# Side chains at the interface between a minibinder and cysteine dioxygenase

The surface covered by this 90-residue minibinder centred on an exposed β-strand of the target, a neighbouring pair of strands joined by a turn, and the loops around them. The target was cysteine dioxygenase from an unclassified Streptomyces. All structures and outcomes here were computed, and none was measured in an assay.

Target sequence: MPAETSMSGDESVVPALAAAFDDRDAGKALAALGELLDTPAPGRRPALWHPLGCFRLDLAGDASRRRYALHCWPRGERHPAARTLTVHRHAYALESLVIDGELRNRRFGGAPGGVRGPLYRAEGGGRLSVLKRTEEVAELEVVEDRLLGPGRFYAVSAADFHESRVANAGFCVTLTRTSPKLRPGAHALGGFTTPPVLLYRRTPVTETLLTRLMDHVGRQ

Starting binder sequence: MIILKAGNGRLWLDDEGLFLEDDDGEVYQLDSDDDDEERDRIQIDAFKKFIKKVDPDAQILTKPSSREELAEFAKSVLDYYVNGAKDYDD

Predicted structure:
């Protein structure tokens, strides 16, 4: 066994993962992911359910301060608030590789006559997520709509609104790379009858579910 | 000490723990080790009523189902309403 130890992943593995994303090389990314997951990460943040129906497991950061994470939509299990304000934009740019399963990603652009609604700003901390209505209204239309299987990449900028959907009975795992923060926060598109303030409790993912994710990813 | 008041109720965190006082003056320690399903339900209901007084525009979309969940959530809610909004997302 190598004598090296890492707080957030193997230093030699992360450059390989970064190169795989640069080259859109799914095979190299999977190999790097496998090695990364074999490395203990005792300081890793707990995985939490996201209101969009998936959970996230943070993996590592690279020398350019980009972050790598897994997102999992497990079969038969979804966060209760899933499907609420699903069209959103991040505070950062995001690249995503589908590891297994199937995901539909829609990217939106501004357009008169599109889906119209108030923007909500994402706020909070700890176990609380808040979506708070702003005075801004957006009109958005689908400009890209892709059904993605294993080995496929997609990307959205911090300016892009998008929606990732996995069928209720379906399954998907993605590996993501996100840029450093490019704007103050994330936003979601709401409805005019949606309450002005939405409070979400972020629930920890059980050890059983994390173990199943790790076993599943290890078989890839 | 961090404290949030609304109506006759209070939610606060001090050296002793996290506490909620309802409109009737009943005080609950939300982070106590005592396990009692009926008491947990009473405290969750009291917390929901309190938050509605703090912010009538708010809706809780995912509710705690145990006192441990309530304590973690309530501490975050207390920090948010007392210390202000943060551009926080994951």
């Amino acid at each position: 066994m190598p004598a090296e130890t890492s707080m957030s992943g193997d230093e030699s593995v992360v450059p390989a993962l970064a190169a795989a994303f640069d080259d859109r090389d799914a095979g190299k990314a999977l190999a790097a992911l496998g090695e990364l997951l074999d490395t203990p990460a005792p300081g890793r943040r707990p995985a939490l359910w996201h209101p969009l129906g998936c959970f996230r497991l943070d993996l590592a950061g690279d020398a350019s301060r980009r972050r790598y994470a897994l997102h999992c939509w497990p079969r038969g299990e979804r966060h209760p608030a899933a499907r609420t304000l699903t069209v959103h934009r991040h505070a950062y740019a995001l690249e995503s590789l589908v590891i297994d399963g199937e995901l539909r990603n829609r990217r939106f652009g501004g357009a008169p006559g599109g889906v119209r609604g108030p923007l909500y700003r994402a706020e909070g901390g700890g176990r609380l997520s808040v979506l708070k209505r702003t005075e801004e209204v957006a009109e958005l239309e689908v400009v890209e709509d892709r059904l993605l299987g294993p080995g496929r990449f997609y990307a959205v900028s911090a300016a892009d609104f998008h929606e990732s959907r996995v069928a209720n009975a379906g399954f998907c795992v993605t590996l993501t790379r996100t840029s450093p923060k490019l704007r103050p926060g994330a936003h979601a598109l709401g409805g005019f009858t949606t309450p002005p303030v939405l409070l979400y409790r972020r629930t920890p993912v059980t050890e059983t579910l994390l173990t199943r994710l790790m076993d599943h990813v290890g078989r890839q | 000490m961090i404290i949030l008041k609304a109506g006759n109720g209070r939610l606060w965190l001090d050296d002793e723990g996290l506490f909620l006082e309802d409109d009737d003056g009943e005080v609950y320690q939300l982070d106590s080790d005592d396990d009692d399903e009926e008491r947990d339900r009473i405290q969750i209901d009291a917390f929901k009523k309190f938050i509605k007084k703090v912010d009538p525009d708010a809706q809780i979309l995912t509710k705690p189902s145990s006192r441990e969940e309530l304590a973690e959530f309530a501490k975050s809610v207390l920090d948010y309403y007392v210390n202000g909004a943060k551009d926080y997302d994951d």

In the starting model, the binder's fifth strand, Ala58 to Leu61, paired with the backbone of target Val197 and Leu199. Its second helix lay against target Arg127, Leu128, Val130 and Arg201, and its C-terminal tail ran past target Glu123 and Gly124. Each variant carried one substitution in the binder and was compared with the incumbent, the best design up to that point.

## The paired strand and its surroundings

Asp55Tyr, in the loop leading into the fifth strand, reduced predicted binding. The aspartate had only grazed target Val197, whereas the tyrosine rested against it. Other contacts appeared, including a hydrogen bond from binder Tyr80 to target Lys132, but binder Ala58 left target Leu199 and binder Val77 left target Leu128. The ring may have gained its contact by unsettling the fit nearby.

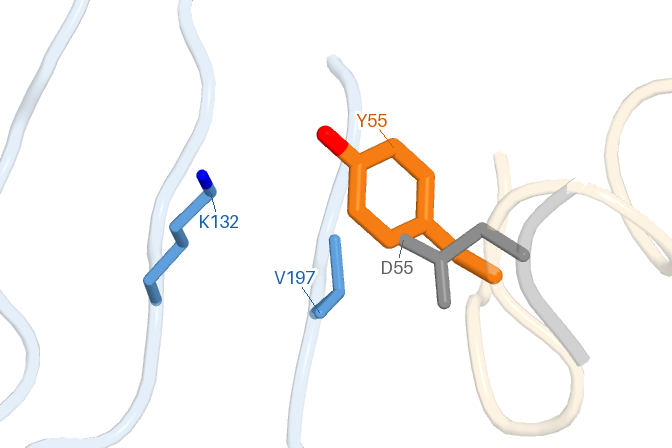
Asp55Tyr is shown with target Lys132 and Val197, with the old side chain in gray, the new one in orange and target residues in blue. These views use one predicted model apiece and draw its polar contacts as dashes; only those that persist from model to model count as bonds in the text.

Within the strand, Leu61Tyr left predicted binding essentially unchanged. Leucine had lain against target Leu198 and Tyr200, and tyrosine kept Tyr200 while exchanging Leu198 for target Ala81 and Ala82. Backbone pairing with target Leu199 survived, so the result suggested an even trade of nonpolar surfaces.

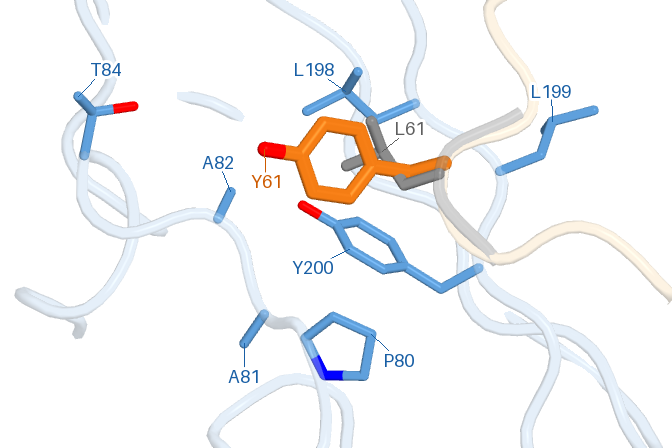
Leu61Tyr is shown among target Ala81, Ala82, Leu198, Leu199 and Tyr200.

Predicted binding was also about the same with Val77Ala, in the second helix. Valine had nestled against target Leu128, which the shorter alanine hardly reached. Binder Phe73 and Tyr80 also covered that leucine, which may explain why the valine was dispensable.

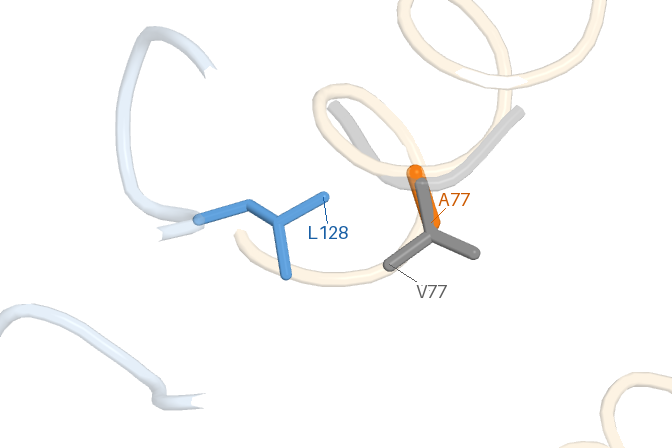
Val77Ala appears beside target Leu128.

Lys86Arg, in the tail, made no appreciable difference to predicted binding. Both residues hydrogen-bonded to target Gly124 from backbone to backbone, an interaction that an exchange of positively charged side chains would be expected to preserve.

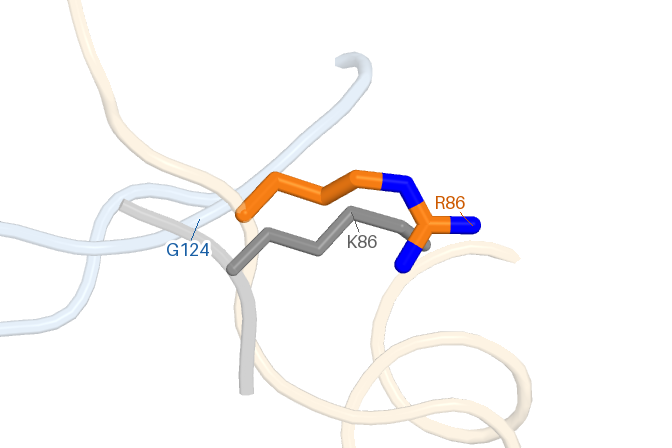
Lys86Arg is drawn with target Gly124.

With Asp57Tyr, just before the fifth strand, predicted binding held steady. Tyrosine leaned on target Pro196 as aspartate had, and added a backbone hydrogen bond with target Val197. Farther away, binder Ser76 settled against target Arg127 while binder Asp87 left target Pro184. These shifts brought no net advantage, and the starting design remained the incumbent.

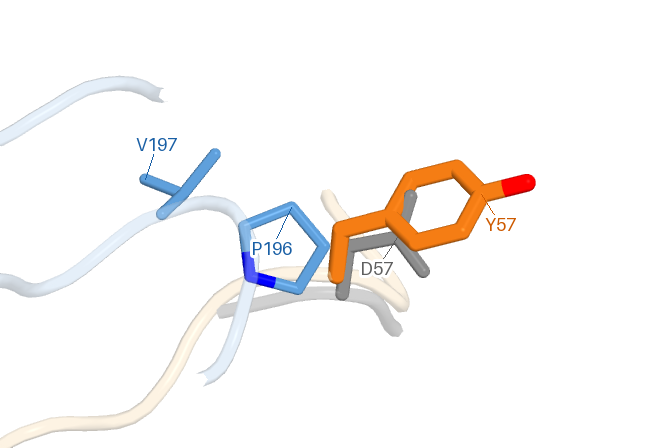
Asp57Tyr is shown next to target Pro196 and Val197.

## The loops flanking the strand, and the tail

Lys63Glu, in the loop after the fifth strand, improved predicted binding. Neither side chain did more than brush target Arg201, so direct contacts did not explain the gain. One plausible cause was electrostatic: replacing a positive charge with a negative one near an arginine can turn repulsion into attraction without a salt bridge. This variant became the incumbent, and Glu63 was carried forward.

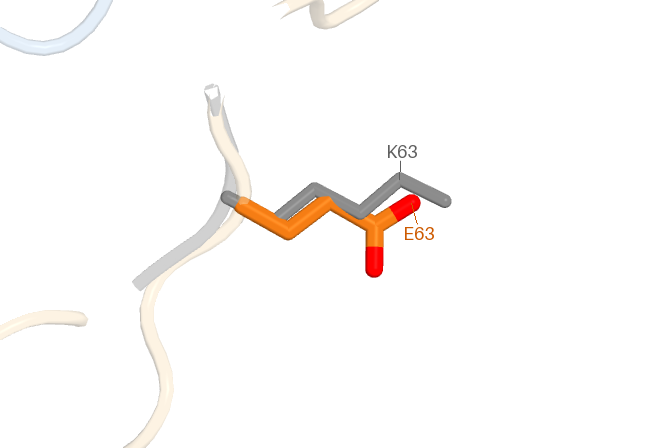
Lys63Glu is shown with no target residue close enough to be drawn.

On that background, Asp55Leu reduced predicted binding. In place of the aspartate's glancing contact with target Val197, leucine reached target Leu199, and binder Tyr80 also met target Gly124. However, the incumbent's backbone hydrogen bond between binder Asp57 and target Val197 disappeared, as did the packing of binder Pro64 and Glu69 against target Arg201. A local hydrophobic gain apparently came at a cost on both sides of the strand.

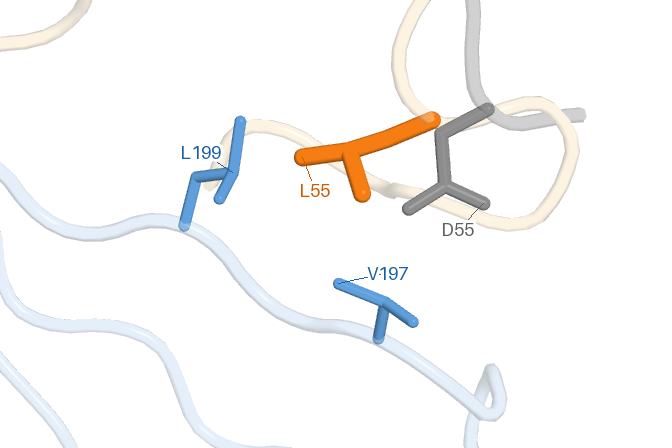
Asp55Leu appears with target Val197 and Leu199.

Predicted binding was reduced by Asp55His as well. Histidine sat more closely against target Val197 than aspartate had, and binder Gln59 and Asp90 picked up contacts with target Leu198 and His90, respectively. Yet binder Asp57 lost its backbone bond to Val197, and binder Ala58 and Ile60 both came away from target Leu199. Every replacement at position 55 had cost the strand or its entrance some contact, suggesting that the small, charged aspartate helped the loop hold a suitable shape.

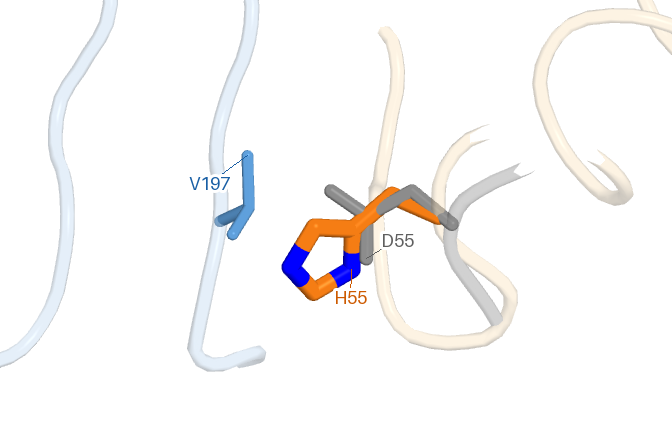
Asp55His is drawn beside target Val197.

In the tail, Lys86Ala left predicted binding about where it was. The backbone bond to target Gly124 persisted without the long side chain. Binder Tyr88 moved from target Arg202 to target Ser129, and binder Asp89 gained a salt bridge to target Arg56 while approaching the like-charged target Asp58. Binder Pro64 lost its contact with target Arg201, and binder Ser76 its hydrogen bond to target Arg127. Gains and losses may have cancelled.

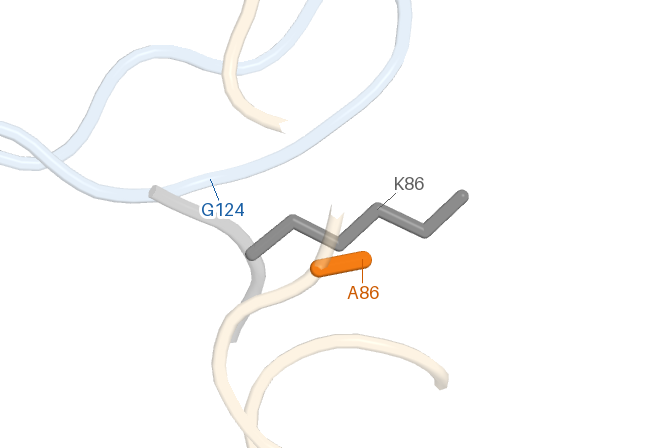
Lys86Ala is shown with target Gly124.

Thr62Asn, immediately after the fifth strand, greatly improved predicted binding. Threonine had touched target His79 and hydrogen-bonded to the backbone of target Arg201. Asparagine kept these interactions, fitted against target Tyr200 and Arg201, bonded to Arg201 through its own backbone, and formed a hydrogen bond with target Thr203. Next door, binder Leu61 gained backbone pairing with Arg201, while in the tail binder Asp89 formed a salt bridge with target Arg56.

Asparagine has no branch at its β-carbon, and its amide can both donate and accept hydrogen bonds farther out than threonine's hydroxyl. These features probably let the paired strands stay together over a longer stretch. The new incumbent carried Thr62Asn + Lys63Glu.

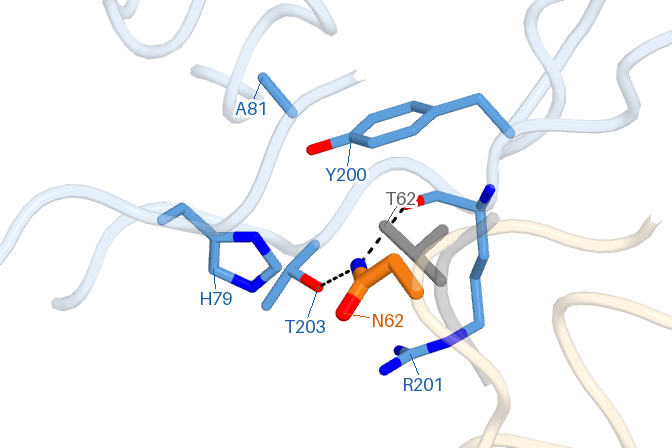
Thr62Asn is shown among target His79, Ala81, Tyr200, Arg201 and Thr203.

## The tail, the helix and the face of the strand

At the binder's C-terminus, Asp90Thr produced no clear change in predicted binding. In the incumbent, aspartate lay against target His90 and hydrogen-bonded to it. Threonine stayed against His90 but bonded instead, through its backbone, to target His50, and binder Asp87 gained a backbone bond with target Gly124. The end of the chain seemed to have alternative arrangements of similar value.

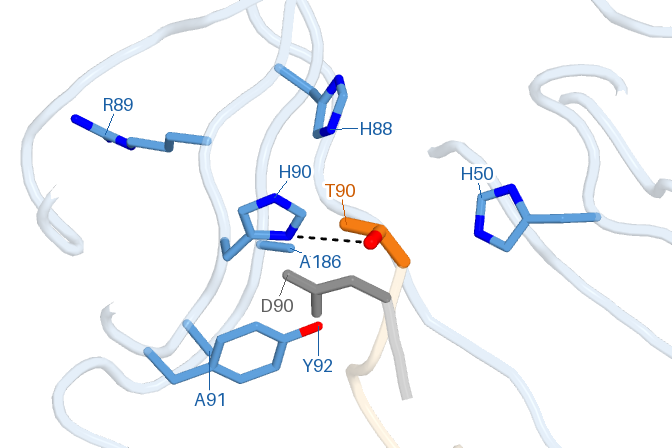
Asp90Thr appears with nearby target residues, including His50, His90 and Tyr92.

Predicted binding stayed level with Phe73Trp, in the second helix. Phenylalanine had contacted target Leu128 and Arg201. Tryptophan kept both, spread onto target Arg127, Leu199 and Tyr200, and hydrogen-bonded to the backbone of Arg127. There was evidently room for a larger aromatic ring, though the contacts did not explain why its wider reach brought no benefit.

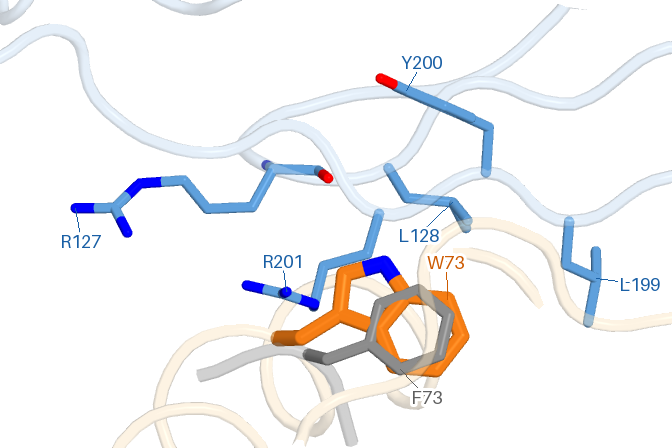
Phe73Trp is drawn with target Arg127, Leu128, Leu199, Tyr200 and Arg201.

Farther along the helix, Tyr81Phe left predicted binding effectively unchanged. Tyrosine had rested on target Leu199, whereas phenylalanine only skimmed it, and the salt bridge from binder Asp89 to target Arg56 was lost. Neither the hydroxyl nor that bridge appeared essential.

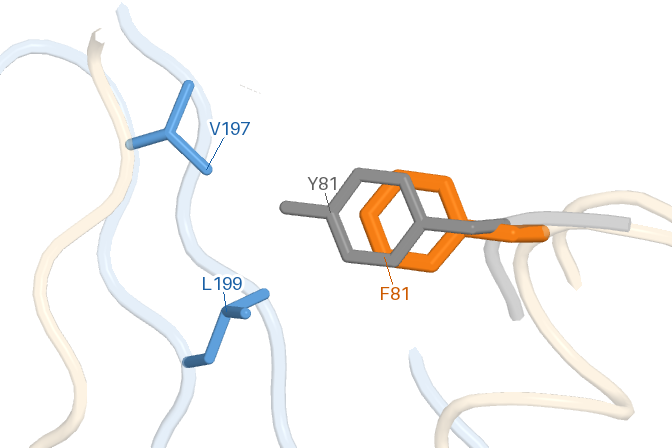
Tyr81Phe is shown near target Val197 and Leu199.

The same exchange in the tail, Tyr88Phe, had little effect on predicted binding. Tyrosine had lain over target Gly124 and Gly125, while the more hydrophobic phenylalanine sat against target His50, Pro51, Ala122, Glu123 and Ser129. Binder Asp89 again lost its bridge to target Arg56. Such a change of partners at no evident cost suggested an adaptable tail.

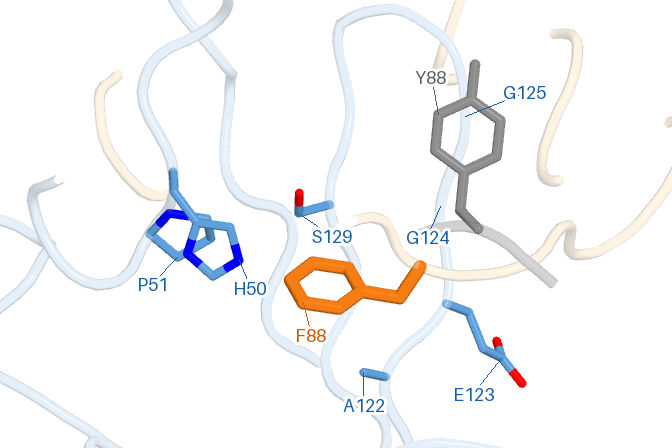
Tyr88Phe appears among target His50, Pro51, Ala122 to Gly125, and Ser129.

Ala58Trp, at the start of the fifth strand, sharply reduced predicted binding. Tryptophan touched the same target residues as alanine, Val197 and Leu199, but the interface changed around it. Binder Ile60 left Leu199, binder Asn62 lost its hydrogen bond to target Thr203, and binder Ser76 lost its bond to the backbone of target Arg127. A new bond from binder Tyr80 to target Lys132 did not compensate. The bulky indole probably acted as a wedge where a methyl group had allowed a close approach.

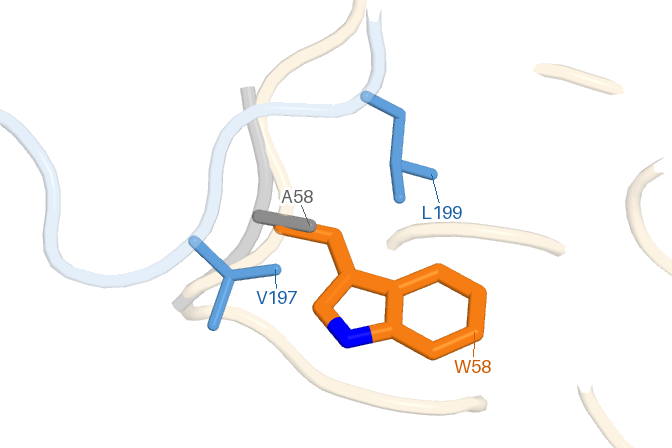
Ala58Trp is drawn with target Val197 and Leu199.

With Ala85Pro, early in the tail, predicted binding was much the same. Both residues lay against target Glu123, and no other contacts changed. Proline restricts the backbone, but the loop apparently accommodated that restriction without profiting from it.

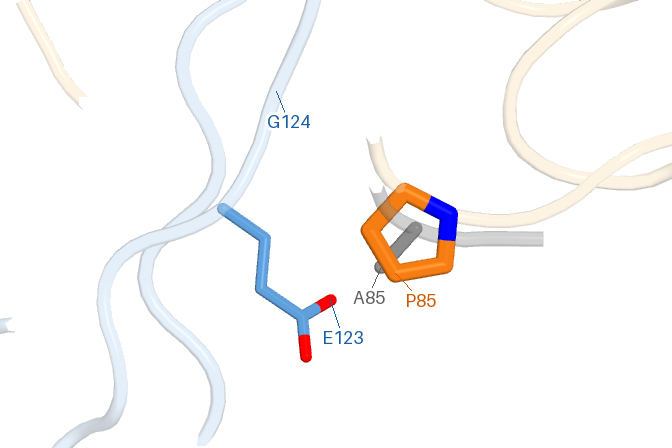
Ala85Pro is shown beside target Glu123 and Gly124.

Lys86Leu likewise left predicted binding unchanged. In this incumbent, lysine made only fleeting contact with target Glu123 and Gly124, and leucine found no consistent partner. Together with the arginine and alanine variants, this suggested that the side chain at position 86 contributed little.

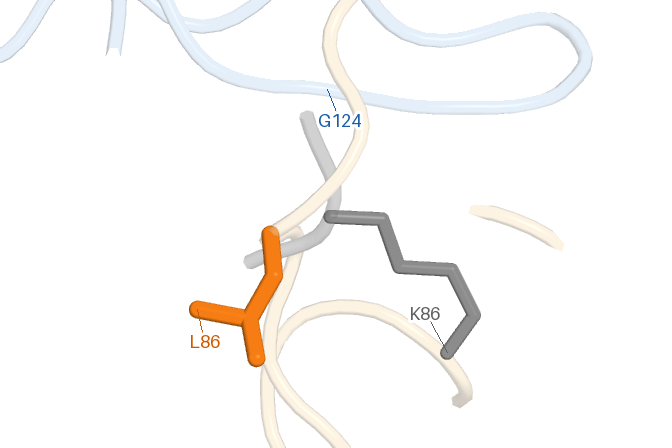
Lys86Leu appears with target Gly124.

## The interface as a whole

The best design overall carried Thr62Asn + Lys63Glu. Its predicted binding was greatly improved over the start, and its interface was modelled with confidence.

Final binder sequence: MIILKAGNGRLWLDDEGLFLEDDDGEVYQLDSDDDDEERDRIQIDAFKKFIKKVDPDAQILNEPSSREELAEFAKSVLDYYVNGAKDYDD

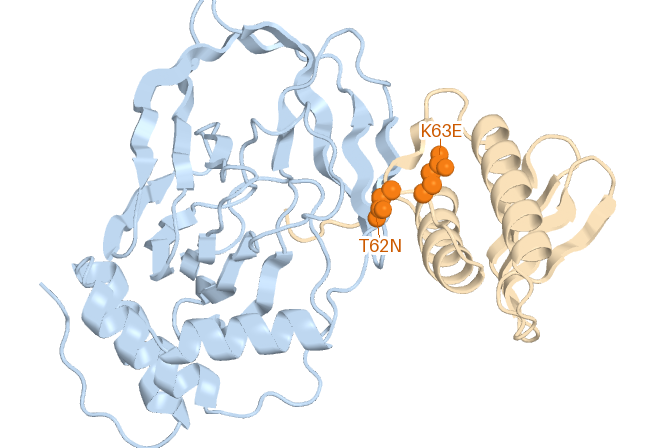
The whole final complex is shown with the target in pale blue, the binder in pale orange and the side chains of Thr62Asn + Lys63Glu as orange spheres.

The predictions favored a binder whose residues 57 to 62 ran closely along target Val197 to Arg201, held by backbone hydrogen bonds and nonpolar packing. They preferred a small alanine to tryptophan at binder position 58 and accepted leucine or tyrosine at 61. At the strand's exit, they favored asparagine at 62, bonding to target Arg201 and Thr203, and glutamate over lysine at 63. The binder's helix supported this pairing with an aromatic residue at 73, Tyr80 over target Leu128 and Val130, and Glu69 in a salt bridge with target Arg201, although positions 69 and 80 were never varied.

The changes to avoid, according to the predictions, lay at the entrance to the binder's strand: great bulk at position 58, and ring-bearing or hydrophobic replacements for Asp55. The substitutions tried in the helix and tail were tolerated but offered no advantage, even when they touched more of the target. What the predictions rewarded most was preserving the strand pairing and extending its hydrogen bonds toward target Thr203.